# Shaping a nanobody around a helix-capping proline

A proline at the start of a short helix marks this site on a bacterial YCII-related domain-containing protein. It offers a rigid, nonpolar ring, with an aromatic-rich loop on one side and polar helix residues on the other. The binder is a nanobody, a single antibody domain with three variable loops, CDR1 to CDR3.

Target sequence: MENRTKSKFLVIYQDLNYDIPFTPELSDELTKKHVEHCRDLDSRGILFLCGPVMGEEKGMFILSAESLEEAEDCVNRDPFIINKCYKSYVINEIEEANAGNNYLLEKYLSGE

Starting nanobody: EVQLVESGGGLVQAGGSLRLSCVASGINIRNQLMAWYRQPPGNERDWVATINIFFKWYADSVKGRFTVSRDNAKNTLYLQMNSLEPEDTATYYCWDLENEIWGQGTLVTVSS

Predicted complex (target, then binder):
């Protein structure tokens, strides 16, 4: 059985929801559930990188998934999204640029 | 040996401003879930604001008037209170969730 090709998806959580009274207890509970979600994605090889975007009240994920639909399913299961901590997100496929592909100039290295 | 010490309370005219400080010792507040509460005279302690590394939230009664922040270099939590109303009269407490520690409080009195 052949392995399917994975792509990288940049996800930005945005529009922080101020209408929900996130008391300390609720905030702690949701943060722990969010961390469990992140650990689950990591264990499944889906989580490449994540973190808060400092200074912008946004969250960021880079997911490695077989399709946009899979990436969206992962995002929609995040407790932060389920509980509407953010009102919206944007998700876009990206192309990884790194030393291994000469920052997307790999064809010049191979003469292709 | 964890301690939280609030300061900055006082008597202020309606429409005025105050900034409360909560200096922490024995812990590093950088990533702590912390909160401000207030206890109006003769009433129970009410939640005012929550801060962690991901989020800041406010009770409906203070939204747009109060801002929570922290200065990691000074290990200090702040509550900036603007457009103060007589109903804001209370003893204000800071709270650290992990250690379950309250400060001793600082009294804010808002006169008509």
């Amino acid at each position: 059985m052949e392995n399917r090709t994975k792509s990288k998806f940049l996800v930005i959580y945005q529009d922080l929801n101020y209408d929900i009274p996130f008391t300390p207890e609720l905030s702690d509970e949701l943060t722990k559930k969010h961390v469990e979600h992140c650990r689950d994605l990591d264990s499944r090889g889906i989580l490449f990188l994540c973190g808060p975007v400092m200074g912008e009240e946004k969250g960021m994920f880079i997911l490695s998934a077989e399709s946009l639909e899979e990436a969206e399913d992962c995002v929609n299961r995040d407790p932060f999204i389920i509980n509407k901590c953010y009102k919206s997100y944007v998700i876009n496929e990206i192309e990884e640029a790194n030393a291994g592909n000469n920052y997307l100039l790999e064809k010049y290295l191979s003469g292709e | 040996e964890v301690q939280l010490v609030e300061s900055g309370g006082g008597l202020v005219q309606a429409g005025g401003s105050l900034r409360l400080s909560c200096v922490a010792s024995g812990i590093n507040i950088r990533n702590q879930l912390m909160a401000w509460y207030r206890q109006p005279p003769g009433n129970e302690r009410d939640w005012v604001a929550t801060i962690n590394i991901f989020f800041k939230w406010y009770a409906d009664s203070v939204k747009g008037r109060f801002t929570v922040s922290r200065d990691n270099a000074k290990n200090t939590l702040y509550l900036q209170m603007n457009s103060l109303e007589p109903e804001d009269t209370a003893t204000y407490y800071c709270w650290d969730l992990e250690n379950e520690i309250w400060g001793q409080g600082t009294l804010v009195t808002v006169s008509s």

Numbering runs sequentially along each chain and follows no antibody scheme. All structures and changes in binding described here are computed predictions, not measurements. Each variant is compared with the parent sequence, meaning the best design up to that point.

In the starting model, the proline, target Pro24, meets the binder's Leu33, Tyr37, Trp47 and Trp95. CDR2 spreads Phe54, Phe55 and Trp57 across the neighbouring surface.

## The CDR2 tip and the surroundings of the proline

Changing phenylalanine 54 to valine is predicted to weaken binding. The binder's ring rests against target Thr31, Pro52 and Phe80, and a short, branched valine probably cannot span that surface. The variant has no reliable modelled position on the target, so its own contacts are unknown.

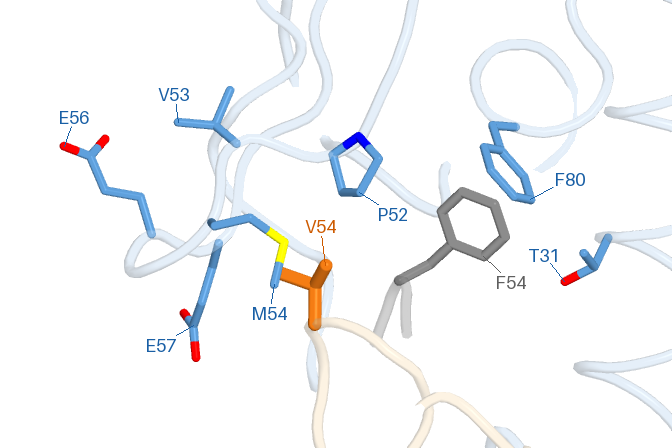
Phenylalanine 54 to valine near target Thr31, Pro52 and Phe80, with the old side chain gray, the new one orange and target residues blue. Each close-up shows one of several predicted models, with close polar atoms joined by dashes; the text goes by what most predictions agree on, which may be fewer bonds.

With alanine 35 to leucine, in CDR1, the modelled interaction gets weaker. The alanine only grazes target Pro24, which might look like room to fill. However, larger binder residues already surround that ring, and leucine may crowd them. The complex becomes too uncertain to confirm this.

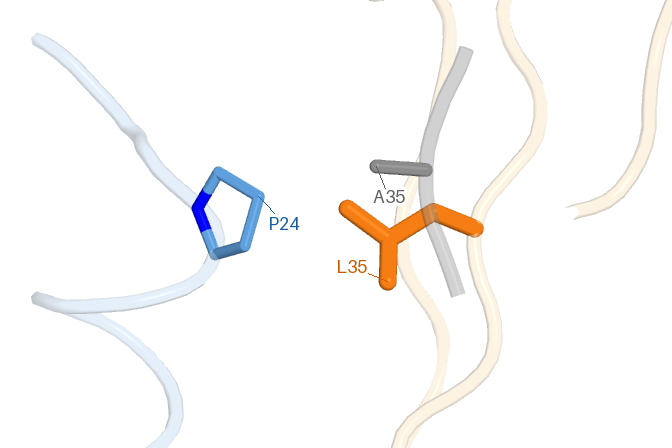
Alanine 35 to leucine beside target Pro24.

Substituting phenylalanine 55 to histidine brings a predicted loss. The phenylalanine lies on target Leu16, Phe80, Cys85 and Tyr86, a largely hydrophobic patch. Histidine keeps a flat ring but brings nitrogens that need hydrogen-bond partners, which may be costly here. No dependable arrangement emerges for the variant.

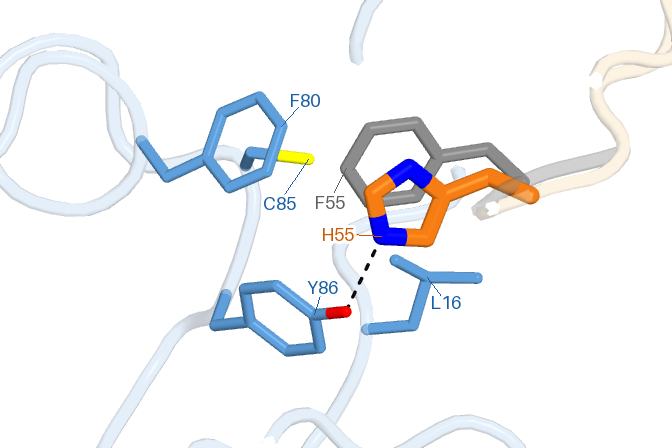
Phenylalanine 55 to histidine among target Leu16, Phe80, Cys85 and Tyr86.

Leucine 33 to glycine is predicted to impair binding. The leucine covers target Pro24, Ser27 and Asp28 along the helix. Glycine has no side chain to do this and may also loosen CDR1, although the model cannot place the variant with confidence.

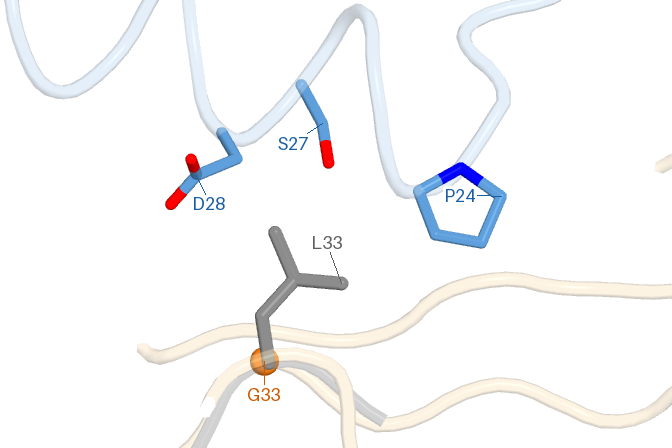
Leucine 33 to glycine opposite target Pro24, Ser27 and Asp28.

A variant combining isoleucine 53 to methionine, phenylalanine 55 to methionine and tryptophan 95 to isoleucine is expected to be a weaker binder. In the parent sequence, Ile53 brushes target Pro52 and Met54, Phe55 covers the hydrophobic patch, and Trp95 leans on target Pro24. Losing two aromatic rings could matter, but the docking is uncertain and no one substitution can be blamed.

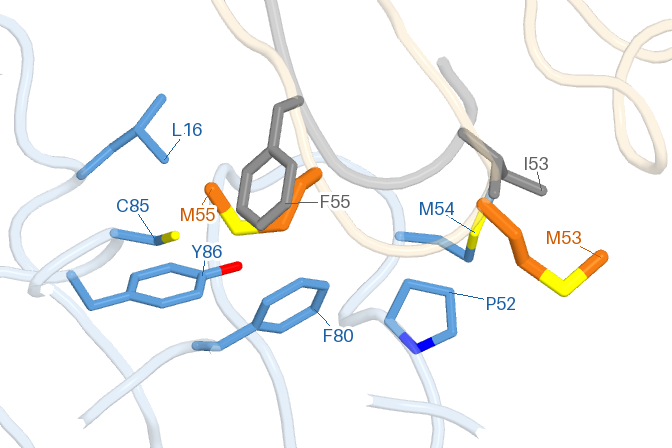
Isoleucine 53 and phenylalanine 55, each to methionine, near target Leu16, Pro52, Met54 and Phe80.

Taking phenylalanine 55 to glycine is predicted to strengthen binding. The ring's packing disappears, leaving only glancing contact with target Leu16 and Glu57. Binder Leu33 also loses target Ser27 and Asp28, and Trp47 loses Pro24. These contacts do not explain the gain, though glycine might let the loop bend with less strain. This variant becomes the parent sequence.

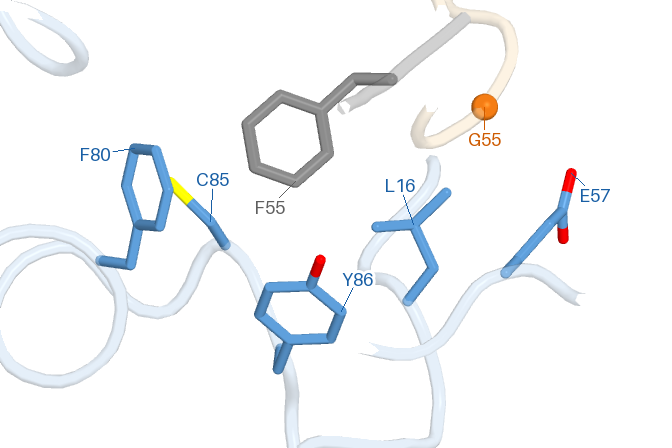
Phenylalanine 55 to glycine near target Leu16, Glu57, Phe80 and Tyr86.

## The Tyr18 loop and the helix face

For tryptophan 57 to leucine, the modelled interaction gets much weaker. The tryptophan lies against target Leu16, Tyr18 and Phe22 and hydrogen-bonds to the backbone of Asn17. Leucine has neither the flat face nor the side-chain donor, and its branched shape may fit poorly. With no trustworthy placement for the variant, the cause stays open.

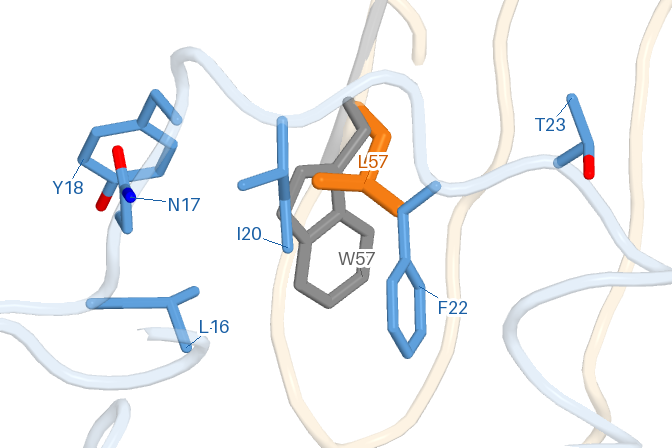
Tryptophan 57 to leucine, laid onto the earlier design's pose, beside target Leu16, Asn17, Tyr18 and Phe22.

In CDR3, leucine 97 to histidine is predicted to improve binding. The leucine hardly reaches target Pro24. Histidine packs against Pro24 and Asp28, and forms hydrogen bonds to the Pro24 backbone and to Asp28. A polar ring plausibly suits this spot because it can both cover the proline and pair with nearby oxygens. His97 is carried forward.

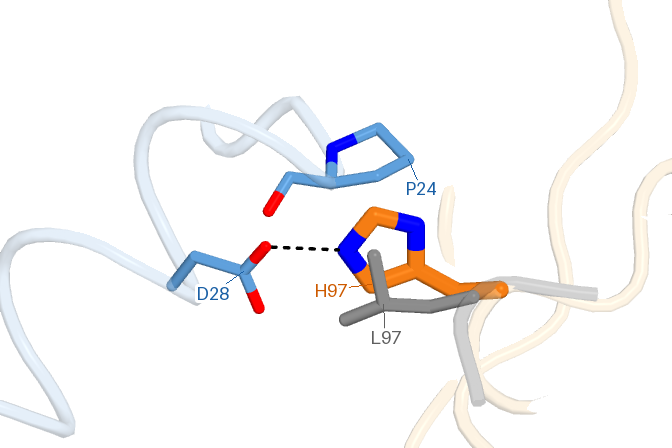
Leucine 97 to histidine against target Pro24 and Asp28.

Glycine 55 to histidine gives a large predicted loss. Histidine settles against target Leu16 and Glu57, where glycine made only light contact, while binder Ile53 loses its contact with target Pro52. The added packing comes without a new hydrogen bond, so the polar ring may be poorly satisfied. Histidine now trails both phenylalanine and glycine at this position.

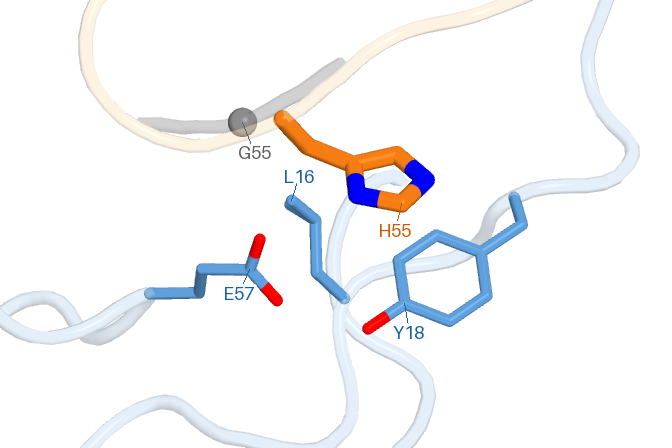
Glycine 55 to histidine near target Leu16, Tyr18 and Glu57.

Together, tryptophan 57 to glycine and glutamate 100 to lysine are predicted to strengthen binding. Gly57 gives up the tryptophan's packing and hydrogen bond, retaining a faint touch on target Phe22. Position 100 has no stable target contact before or after. Binder Leu33 regains target Ser27 and Asp28, and Trp47 regains Pro24. Meanwhile, binder Ala35 and Trp95 lose Pro24, and Phe54 loses target Pro52.

The nanobody may be reseating, or lysine may favor this acidic target from a distance, but the two substitutions cannot be separated. Both enter the parent sequence.

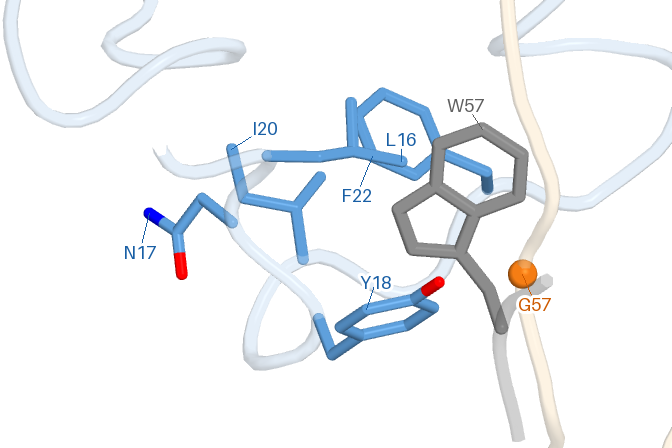
Tryptophan 57 to glycine beside target Leu16, Asn17, Tyr18 and Phe22.

Tyrosine 58 to phenylalanine leaves predicted binding about the same. Either ring packs against target Tyr18, suggesting that the binder's hydroxyl contributes little. Binder Trp95 recovers its contact with target Pro24 without a clear benefit, and Tyr58 stays.

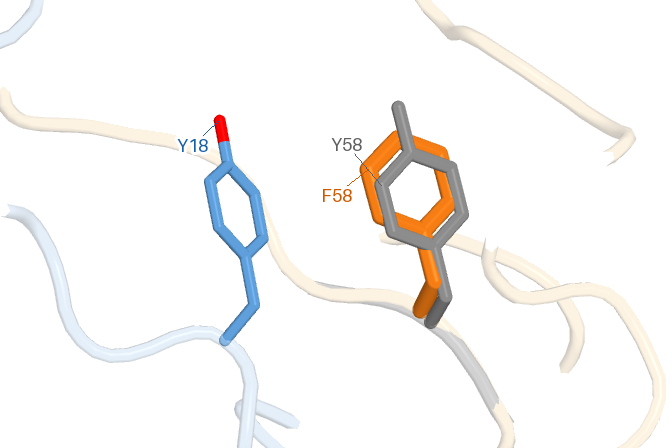
Tyrosine 58 to phenylalanine against target Tyr18.

## Between the helix and the hydrophobic patch

With phenylalanine 54 to asparagine, the nanobody is expected to be a weaker binder. In this parent sequence, the ring packs on target Thr31, His34 and Phe80, while its backbone hydrogen-bonds to Tyr86. Asparagine merely skims target Leu16, Pro52, Glu57, Phe80 and Tyr86. Binder Leu33 and Thr50 also lose packing, and gains by Lys63 and His97 at target Asp19 and Asp28, respectively, do not compensate. Taken with valine, this suggests that position 54 needs a broad ring.

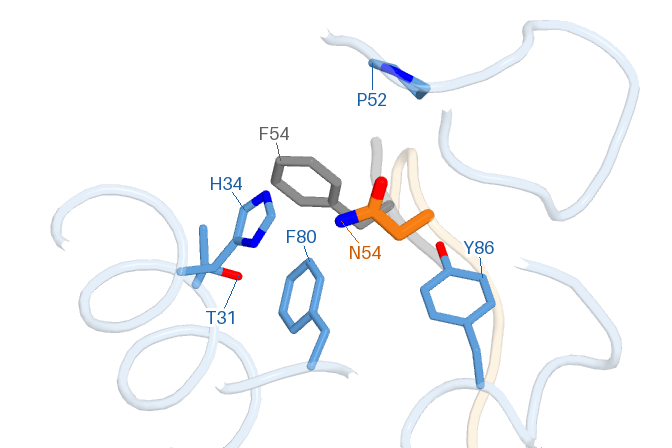
Phenylalanine 54 to asparagine near target Thr31, His34, Phe80 and Tyr86.

The modelled interaction is essentially unchanged by leucine 33 to asparagine. Packing on target Pro24, Ser27 and Asp28 gives way to hydrogen bonds with the Pro24 backbone and Ser27. Binder Thr50 and Asn52 also pick up target Phe22, and Lys56 reaches Tyr18. This helix face seems to accept polar or nonpolar partners, provided there is a side chain to meet it. Leu33 is retained.

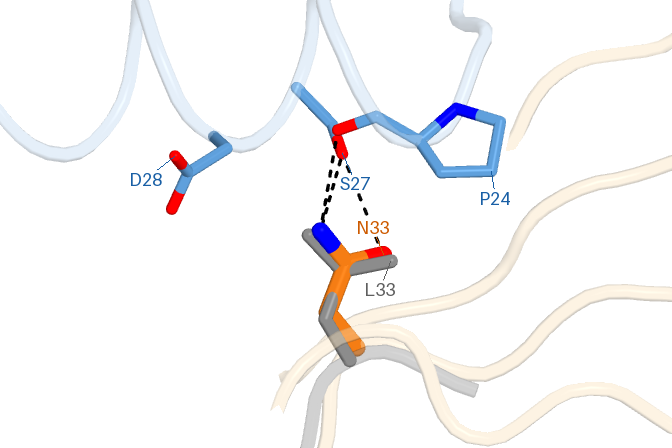
Leucine 33 to asparagine opposite target Pro24, Ser27 and Asp28.

Combining glutamine 32 to aspartate, leucine 33 to isoleucine and glycine 55 to phenylalanine produces a predicted gain. Position 32 makes no lasting target contact in either form, and Ile33 covers the same helix residues as leucine. The restored Phe55 packs against target Leu16, Phe22, Phe80, Cys85 and Tyr86. Binder Ala35 and Trp95 return to target Pro24, while Asn52 loses its hydrogen bond to Thr31.

The ring is the most visible addition, but it cannot take sole credit, particularly since removing it was favorable in an earlier background. All three substitutions are carried forward.

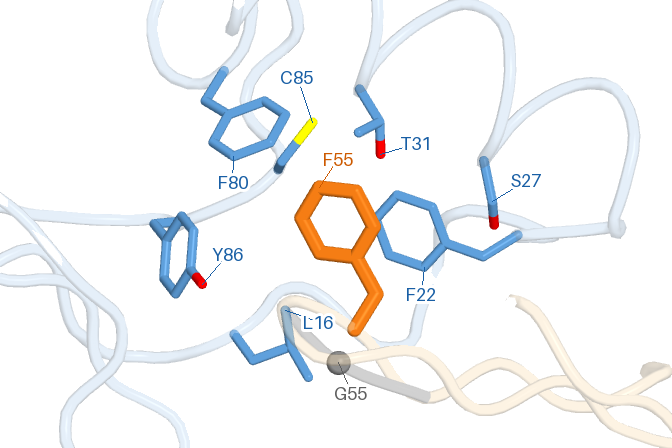
Glycine 55 to phenylalanine among target Leu16, Phe22, Phe80, Cys85 and Tyr86.

## The edge at Pro52 and Met54

Arginine 30 to tyrosine, phenylalanine 54 to tyrosine and phenylalanine 55 to glycine are jointly predicted to impair binding. Tyr30 reaches target Met54, where arginine had no steady contact, and binder Asn52 gains a hydrogen bond to target Ser27. Tyr54 preserves the phenylalanine's contacts, but Gly55 only grazes target Leu16 and Phe22. Uncovering the hydrophobic patch may be costly in this background, though either tyrosine could also contribute.

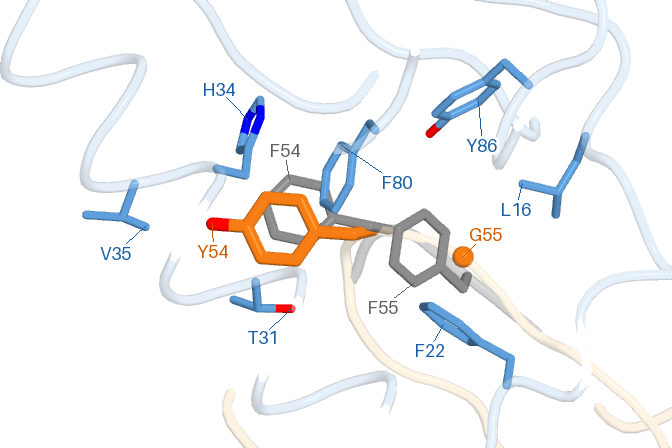
Phenylalanine 54 to tyrosine and phenylalanine 55 to glycine near target Phe22, Thr31, His34 and Phe80.

When isoleucine 53 changes to tryptophan, the modelled interaction gets stronger. Isoleucine scarcely meets target Pro52, whereas tryptophan packs on both Pro52 and Met54. Its broad face probably suits the proline ring and the pliable methionine. Binder Asn52 regains its hydrogen bond to target Thr31, and Phe55 trades target Leu16 and Tyr86 for Ser27 and Leu30. Trp53 is kept.

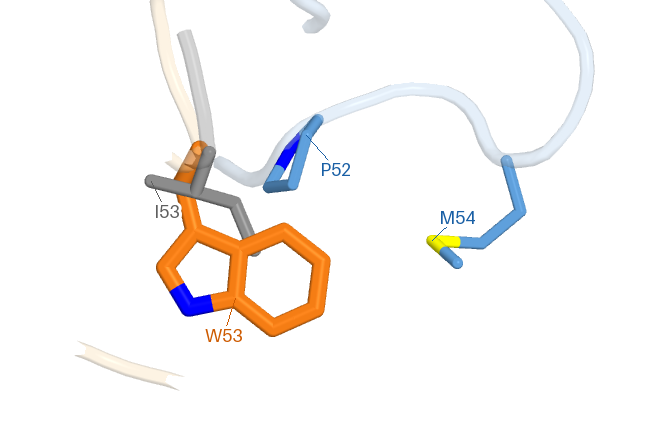
Isoleucine 53 to tryptophan against target Pro52 and Met54.

## The whole interface

The Trp53 variant is the best design overall. It has a confidently modelled interface and is expected to be a much stronger binder than the starting nanobody. It differs from the start at Asp32, Ile33, Trp53, Gly57, His97 and Lys100, with Phe55 removed and later restored.

Final nanobody: EVQLVESGGGLVQAGGSLRLSCVASGINIRNDIMAWYRQPPGNERDWVATINWFFKGYADSVKGRFTVSRDNAKNTLYLQMNSLEPEDTATYYCWDHENKIWGQGTLVTVSS

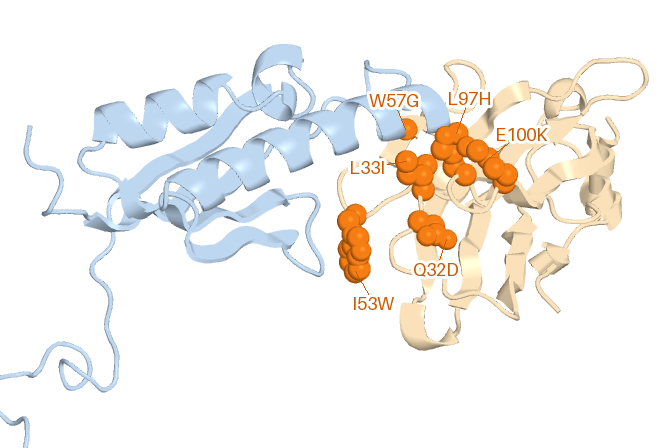
The final complex, with the target pale blue, the binder pale orange and side chains that differ from the start as orange spheres.

The predictions favor a binder that encloses target Pro24, using Ile33, Ala35, Tyr37, Trp47, Trp95 and His97. Position 35 fares better small, while position 33 accepts a medium side chain, aliphatic or polar. Histidine suits position 97, although the final model shows it packing on target Pro24, Glu25 and Asp28 without its earlier hydrogen bonds.

In CDR2, they favor aromatic rings: Trp53 on target Pro52 and Met54, Phe54 on Thr31, His34 and Phe80, and Tyr58 or phenylalanine on Tyr18. Position 55 depends on context, with phenylalanine covering target Phe22, Leu30, Phe80 and Cys85 in the best design. Position 57 can do without its ring, at least alongside Lys100.

Polar contacts complete the modelled interface. Binder Thr50 and Lys63 hydrogen-bond to the backbone of target Phe22 and Tyr18, respectively, binder Asn52 bonds to target Thr31, and binder Lys56 forms a salt bridge with target Glu57. Binder Glu98 sits near the like charge of target Asp28, an untested possible liability. The predictions argue against glycine at binder position 33, leucine at 35 or 57, small side chains at 54, and histidine at 55.